Interviewer: The target is a bacterial YchJ-like middle NTF2-like domain-containing protein: MPTETNGLCPCGSQKEYRDCCGRFLEKKALPPTAEALMRSRYTAYVKGDLDYLVETDFHEVDREATKAWMQSATFYRLEILKVYRGKALDKKGRIEFKAWYRDEEGEERIHHELSDFEKYKGRWYYSGGLAAT

The starting antibody Fv, numbered sequentially along each chain, is: VH: EVQLVQSGAEVKKPGESLKISCKGSGYTSTRAYIGWVRQMPGKGLEWMGLINVSSSNPEYSPSFQGQVTISADKSITTAYLQWSSLKASDTAMYYCARIDTGPPTKLDSWGQGTLVTVSS VL: DIVMTQTPLSSPVTLGQPASISCRSSQSLLQDNGYTYLSWLQQRPGQPPRLLIYEVSKRFSGVPDRFSGSGAGTDFTLKISRVEAEDVGVYYCMQMRFYLFTFGGGTKVEIK

Designer: The structures and the effects of every replacement are inferred from computational predictions, not measured.

Interviewer: Does VH S54->T + VL Y35->L damage binding to the target?

Designer: It does; predicted binding suffers badly against the starting design, our reference. VH S54 hydrogen-bonds to target H59 and E118. Threonine adds packing but loses the E118 bond, perhaps because its methyl group crowds the site. VL 35 makes no steady contact either way.

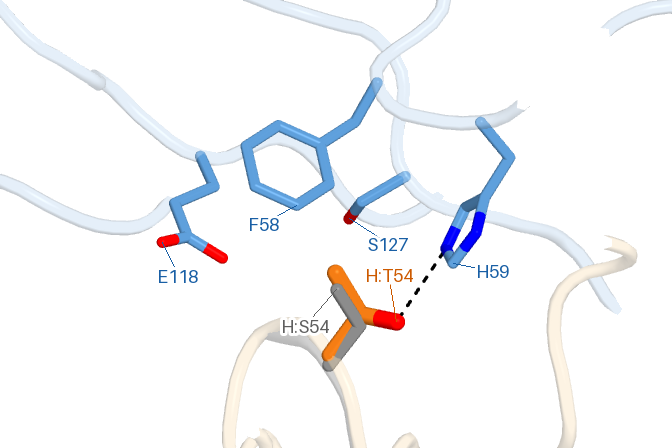
VH S54->T, with the old side chain gray, the new one orange, and target F58, H59, E118 and S127 blue. The close-ups each come from a single predicted structure, whose polar contacts are dashed; the text follows the consensus of the predictions, so the two can differ.

Interviewer: Is VH N57->V + VL Y37->F harmful or helpful to the complex?

Designer: Very harmful, as modelled. VH N57 hydrogen-bonds to target R94 and D116, whereas valine only rests against target K92. VL F37 gains packing at the target's C-terminus, so the lost polar bonds are the likelier cause.

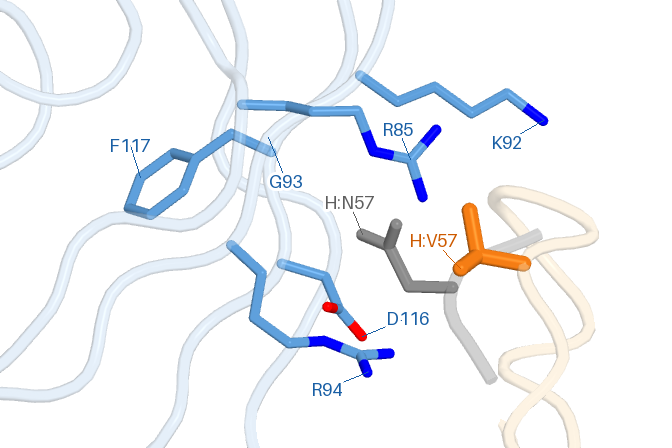
VH N57->V beside target K92, R94 and D116.

Interviewer: Would VH R31->Y + VH Y33->F + VL Y35->T tighten or loosen the grip?

Designer: Loosen it sharply, the prediction says. VH 31 trades its salt bridge to target D57 for a hydrogen bond. VH F33 still covers target G128 through L130 but, lacking the hydroxyl, loses the bonds to target D116 and the glycine backbones. Either loss could matter.

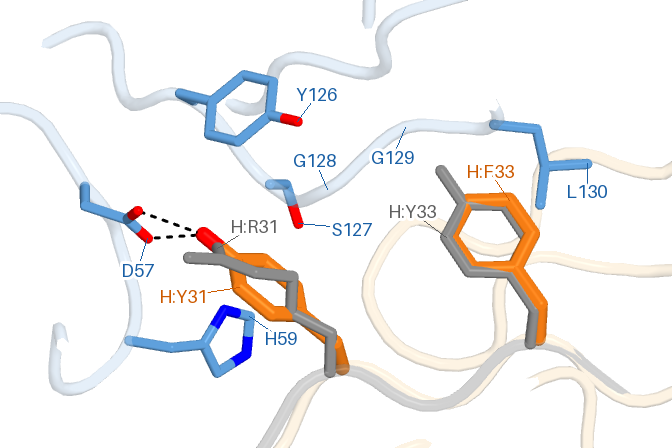
VH R31->Y + VH Y33->F near target D57, H59 and G128 through L130.

Interviewer: Assess whether VH T101->S + VL Q31->T damages binding.

Designer: It does; computed binding suffers. VH S101 gains a bond to the target's G129 backbone, and VL T31 meets target T133. However, VL D32 loses its backbone pairing with target I110, which may outweigh those gains.

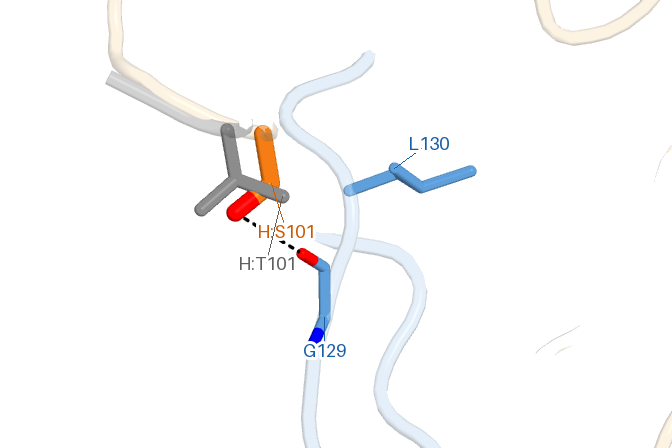
VH T101->S beside target G129 and L130.

Interviewer: Is VH R31->K + VH S55->N + VL F98->L + VL Y99->R harmful or helpful?

Designer: Severely harmful, by prediction. The original residues engage target D57, E118, E96 and L114, respectively. The variant cannot be placed reliably on the target, so no new contacts explain the result.

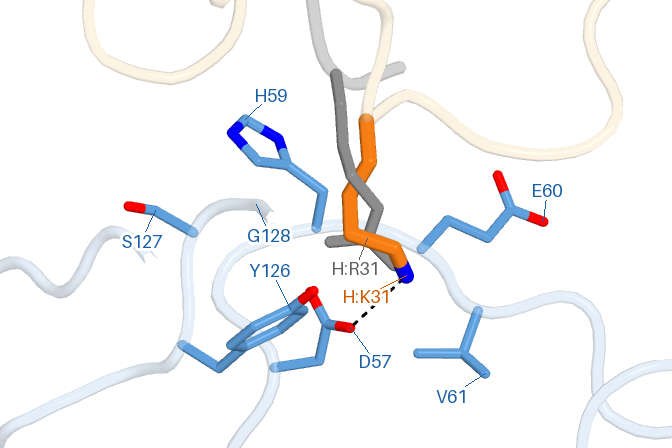
VH R31->K with target D57, H59 and Y126.

Interviewer: Would VH T105->N + VL Y99->F tighten or loosen the grip?

Designer: It is expected to loosen. VL Y99 lies against target L114, while phenylalanine only grazes target L130 and T133. VH 105 stays at the margin, apparently offering nothing to offset that lost packing.

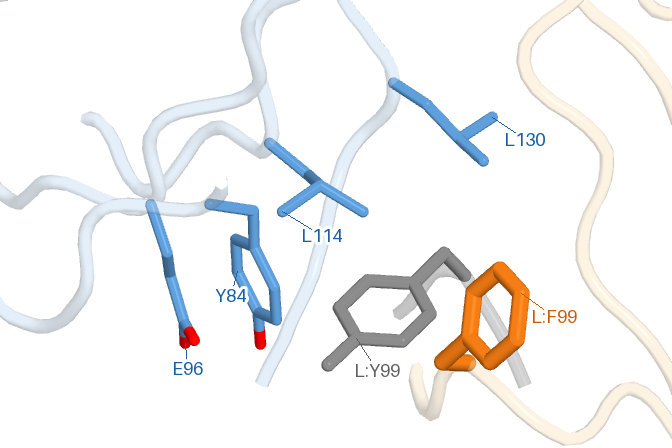
VL Y99->F near target L114 and L130.

Interviewer: Does VH S54->R + VL D32->N + VL N33->S + VL Y37->F damage binding?

Designer: It does; predicted binding falls steeply. In the reference, VH S54 bonds to target H59 and E118, and VL D32 to target I110. Arginine may be too bulky, but without a trustworthy arrangement of the complex, that is a guess.

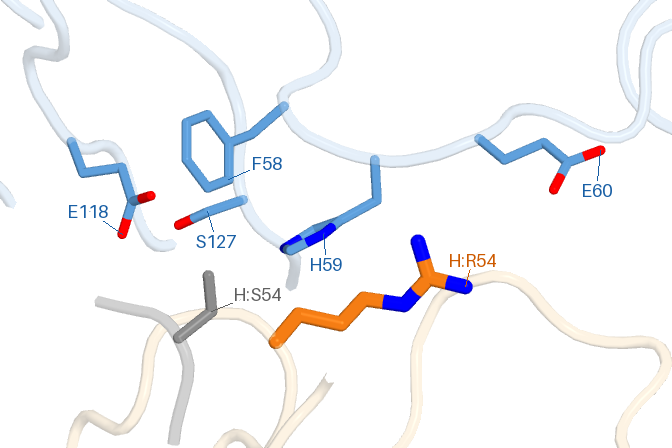
VH S54->R with target H59, E118 and S127.

Interviewer: Is VH S55->T + VH N57->S + VH P103->R + VL D32->E harmful or helpful?

Designer: Helpful, as predicted here, and this becomes the reference. VH T55 adds a backbone bond to target K92, and VH R103 reaches target W69. The longer VL E32 forms a salt bridge with target K98. These gains apparently outweigh VH 57's lost bonds to target R94 and D116, though no single replacement can take the credit.

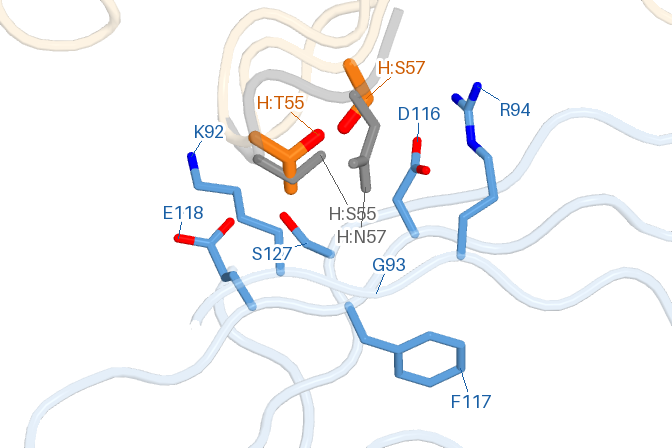
VH S55->T + VH N57->S beside target K92, R94, D116 and E118.

Interviewer: Would VH N52->Y + VH S57->Y tighten or loosen that design's grip?

Designer: Loosen it greatly, as modelled. Both rings find packing, but VH 52 loses its hydrogen bond to target D116, and VH Y33 slips off target G128. This stretch of strand seems to prefer compact polar residues.

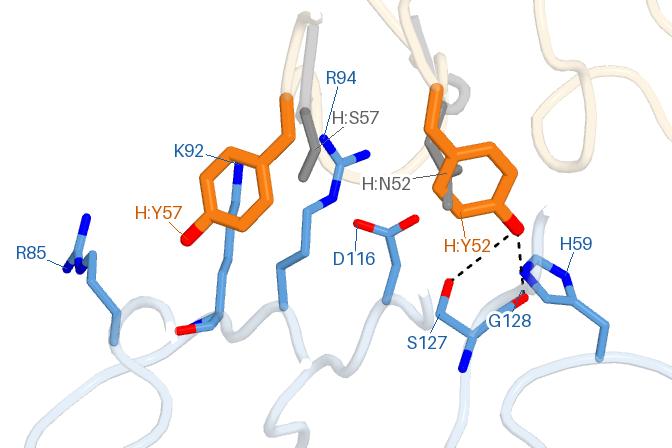
VH N52->Y + VH S57->Y near target K92, R94, D116 and S127.

Interviewer: Assess whether VH T30->L + VH R31->Y + VH S54->T + VH G102->T damages binding.

Designer: It does; computed binding suffers heavily. VH 31 loses the salt bridge to target D57, and VH 54 loses all its hydrogen bonds. VH 30 moves from target H59 to K92 while VH T102 takes its place, suggesting the whole antibody shifts.

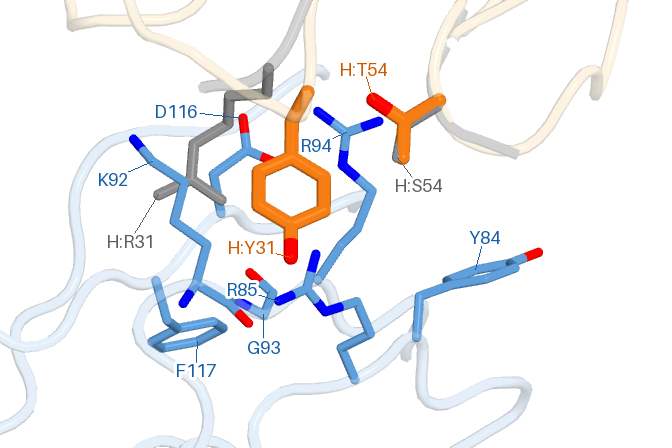
VH R31->Y + VH S54->T, with the old binder laid onto the new pose, near target K92, R94 and D116.

Interviewer: Is VH R103->P + VH P104->S + VL E32->D harmful or helpful?

Designer: Very harmful, the prediction says. The two reversions remove contacts with target W69 and K98, and VH N52 and S54 also lose bonds. VH 104 has no steady contact either way, but its proline may hold the loop in shape, so the reversions need not be responsible.

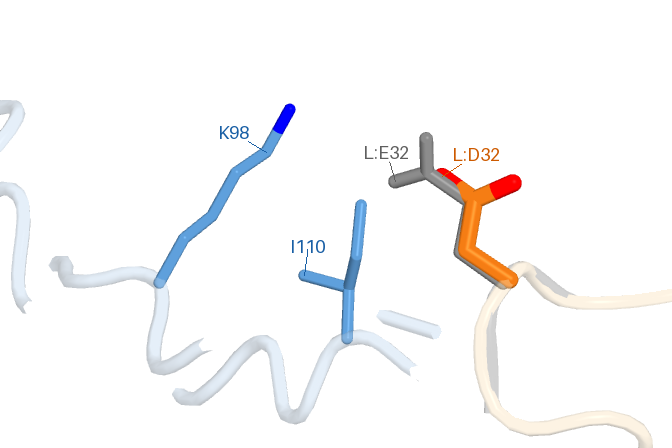
VL E32->D beside target K98 and I110.

Interviewer: Would VL Q31->A + VL F98->G tighten or loosen the grip?

Designer: Tighten it, by prediction, so both join the reference. The contacts don't explain why: VL 31 leaves target A132, VL 98 leaves target H112, and VL E32 loses its salt bridge to target K98.

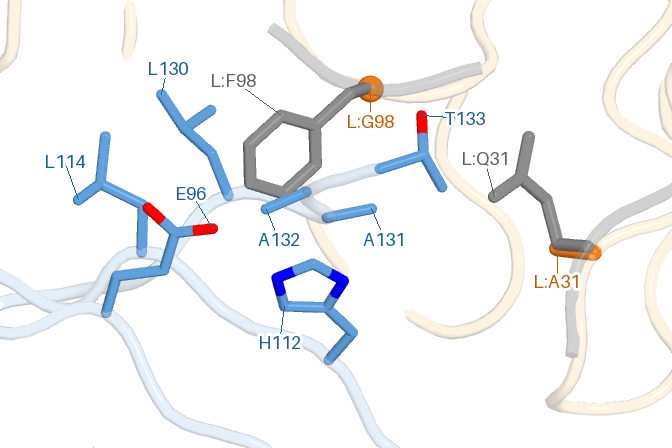
VL Q31->A + VL F98->G near target H112, A132 and T133.

Interviewer: Does VH S57->W + VL E32->I + VL N33->W damage binding?

Designer: It does; modelled binding drops sharply. VH W57 spreads over target Y84 and K92 through R94, and VL W33 meets target H111. But VL 32 and 33 lose their backbone bonds to target I110, and VH S54 loses bonds too. The added bulk plausibly displaces both loops.

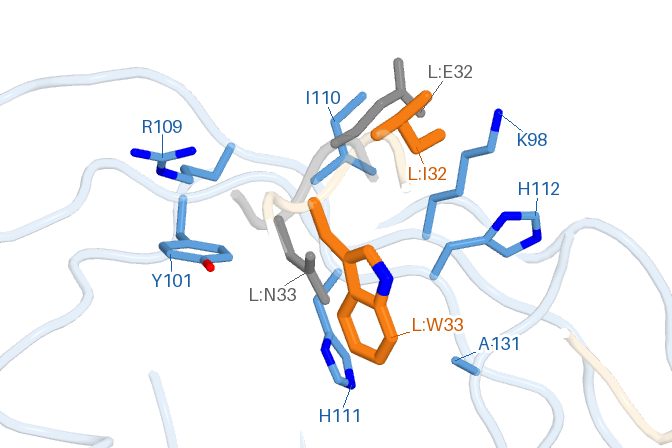
VL E32->I + VL N33->W beside target I110 and H111.

Interviewer: Is VH V53->P + VH R103->P + VL E32->D + VL Y99->V harmful or helpful?

Designer: Neither; it is predicted to be roughly neutral, and the reference stands. VH 53 makes no steady contact, and VL D32 still holds target I110. VH 103 releases target W69, while VL 99 keeps only target L130. New packing by VH T101 on target G129 and L130 may compensate.

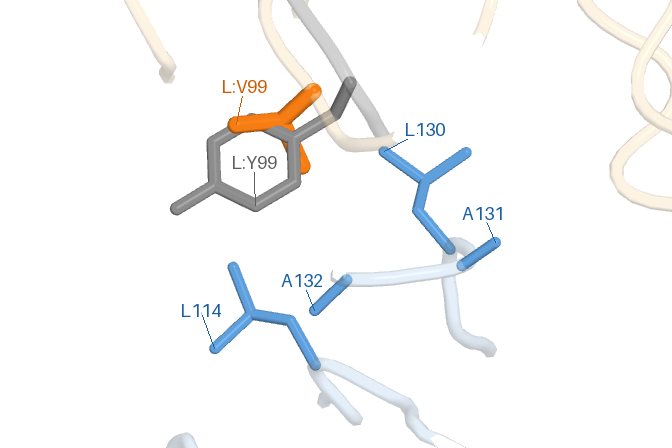
VL Y99->V near target L114, L130 and A132.

Interviewer: Would VH P58->T + VH T105->Q + VL Y99->V tighten or loosen the grip?

Designer: Tighten it, as computed, making this the reference. VH T105 only brushes target A131, whereas the longer glutamine packs there and bonds to its backbone. VH 58 stays peripheral, but neighbouring VH S57 gains a bond to target D116. VL V99 again keeps only target L130. The new bonds may explain the gain, though no replacement is isolated.

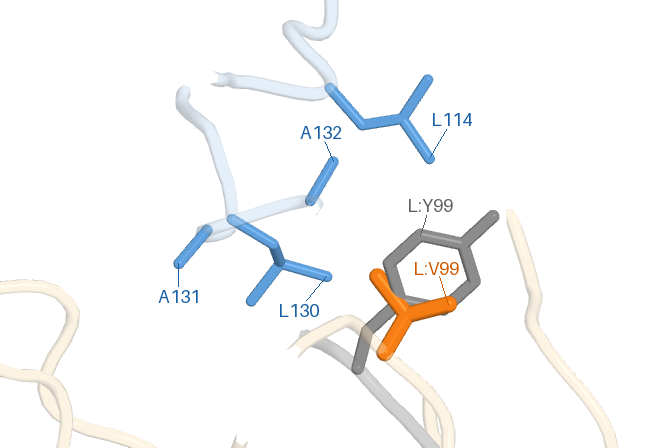
VL Y99->V with target L114 and L130 through A132.

Interviewer: Assess whether VH S54->Y + VH S56->D + VL N33->Y damages binding.

Designer: It does; predicted binding suffers greatly. VH D56 gains a salt bridge to target K92, and VL Y33 reaches target W69, Y101 and H111. Yet VH 54 loses its bonds to target E118 and S127, and VL 33 its pairing with target I110. Large rings again seem a poor exchange for those bonds.

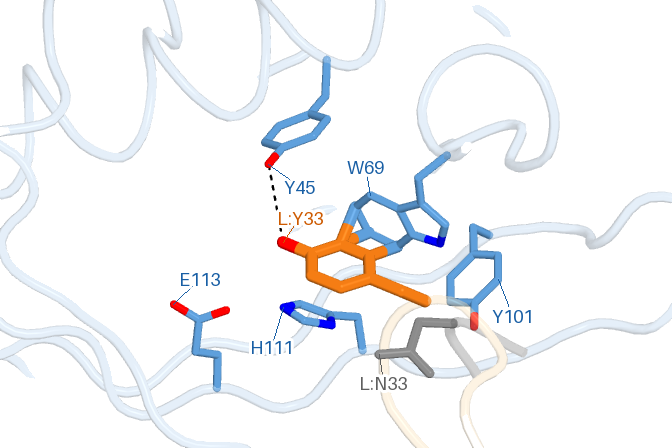
VL N33->Y, with the old binder laid onto the new pose, near target W69, Y101 and H111.

Interviewer: Which design comes out best overall?

Designer: The reference from round fifteen, with a confidently modelled interface and far better predicted binding than the start. It carries VH S55->T + N57->S + P58->T + P103->R + T105->Q and VL Q31->A + D32->E + F98->G + Y99->V.

Its sequence is: VH: EVQLVQSGAEVKKPGESLKISCKGSGYTSTRAYIGWVRQMPGKGLEWMGLINVSTSSTEYSPSFQGQVTISADKSITTAYLQWSSLKASDTAMYYCARIDTGRPQKLDSWGQGTLVTVSS VL: DIVMTQTPLSSPVTLGQPASISCRSSQSLLAENGYTYLSWLQQRPGQPPRLLIYEVSKRFSGVPDRFSGSGAGTDFTLKISRVEAEDVGVYYCMQMRGVLFTFGGGTKVEIK

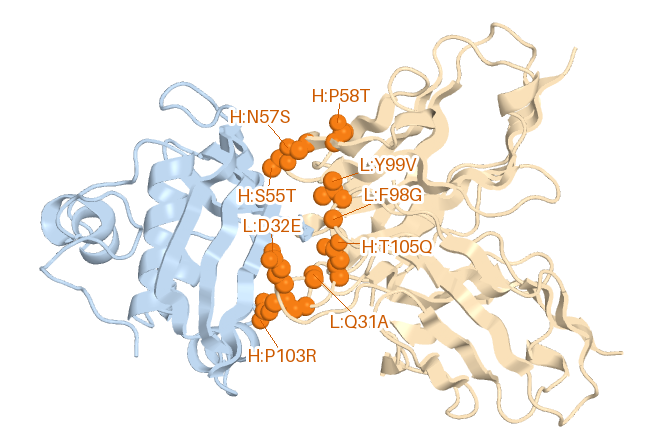
The final complex, with the target pale blue, the binder pale orange and side chains that differ from the start as orange spheres.

Interviewer: What does this target want from a binder?

Designer: The predictions favor a polar network along its strands. VH Y33, N52 and S57 hydrogen-bond to target D116, and the small VH S54 to target E118 and S127. Complementary charges surround them: VH R31, E59 and K74 pair with target D57, R94 and E118, respectively.

Target L130 takes hydrophobic cover from VH Y33, VH L50 and VL V99. The favored combinations also put a long polar side chain at VH 105 to reach target A131, use small residues at VL 31 and 98, and keep the VL 32 and 33 backbones paired with target I110.

The predictions disfavor replacing VH R31, Y33 or S54, and placing aromatics at VH 52, VH 57 or VL 33, although these warnings all come from combined replacements. Extra packing here seldom seems to repay a disrupted hydrogen-bond network.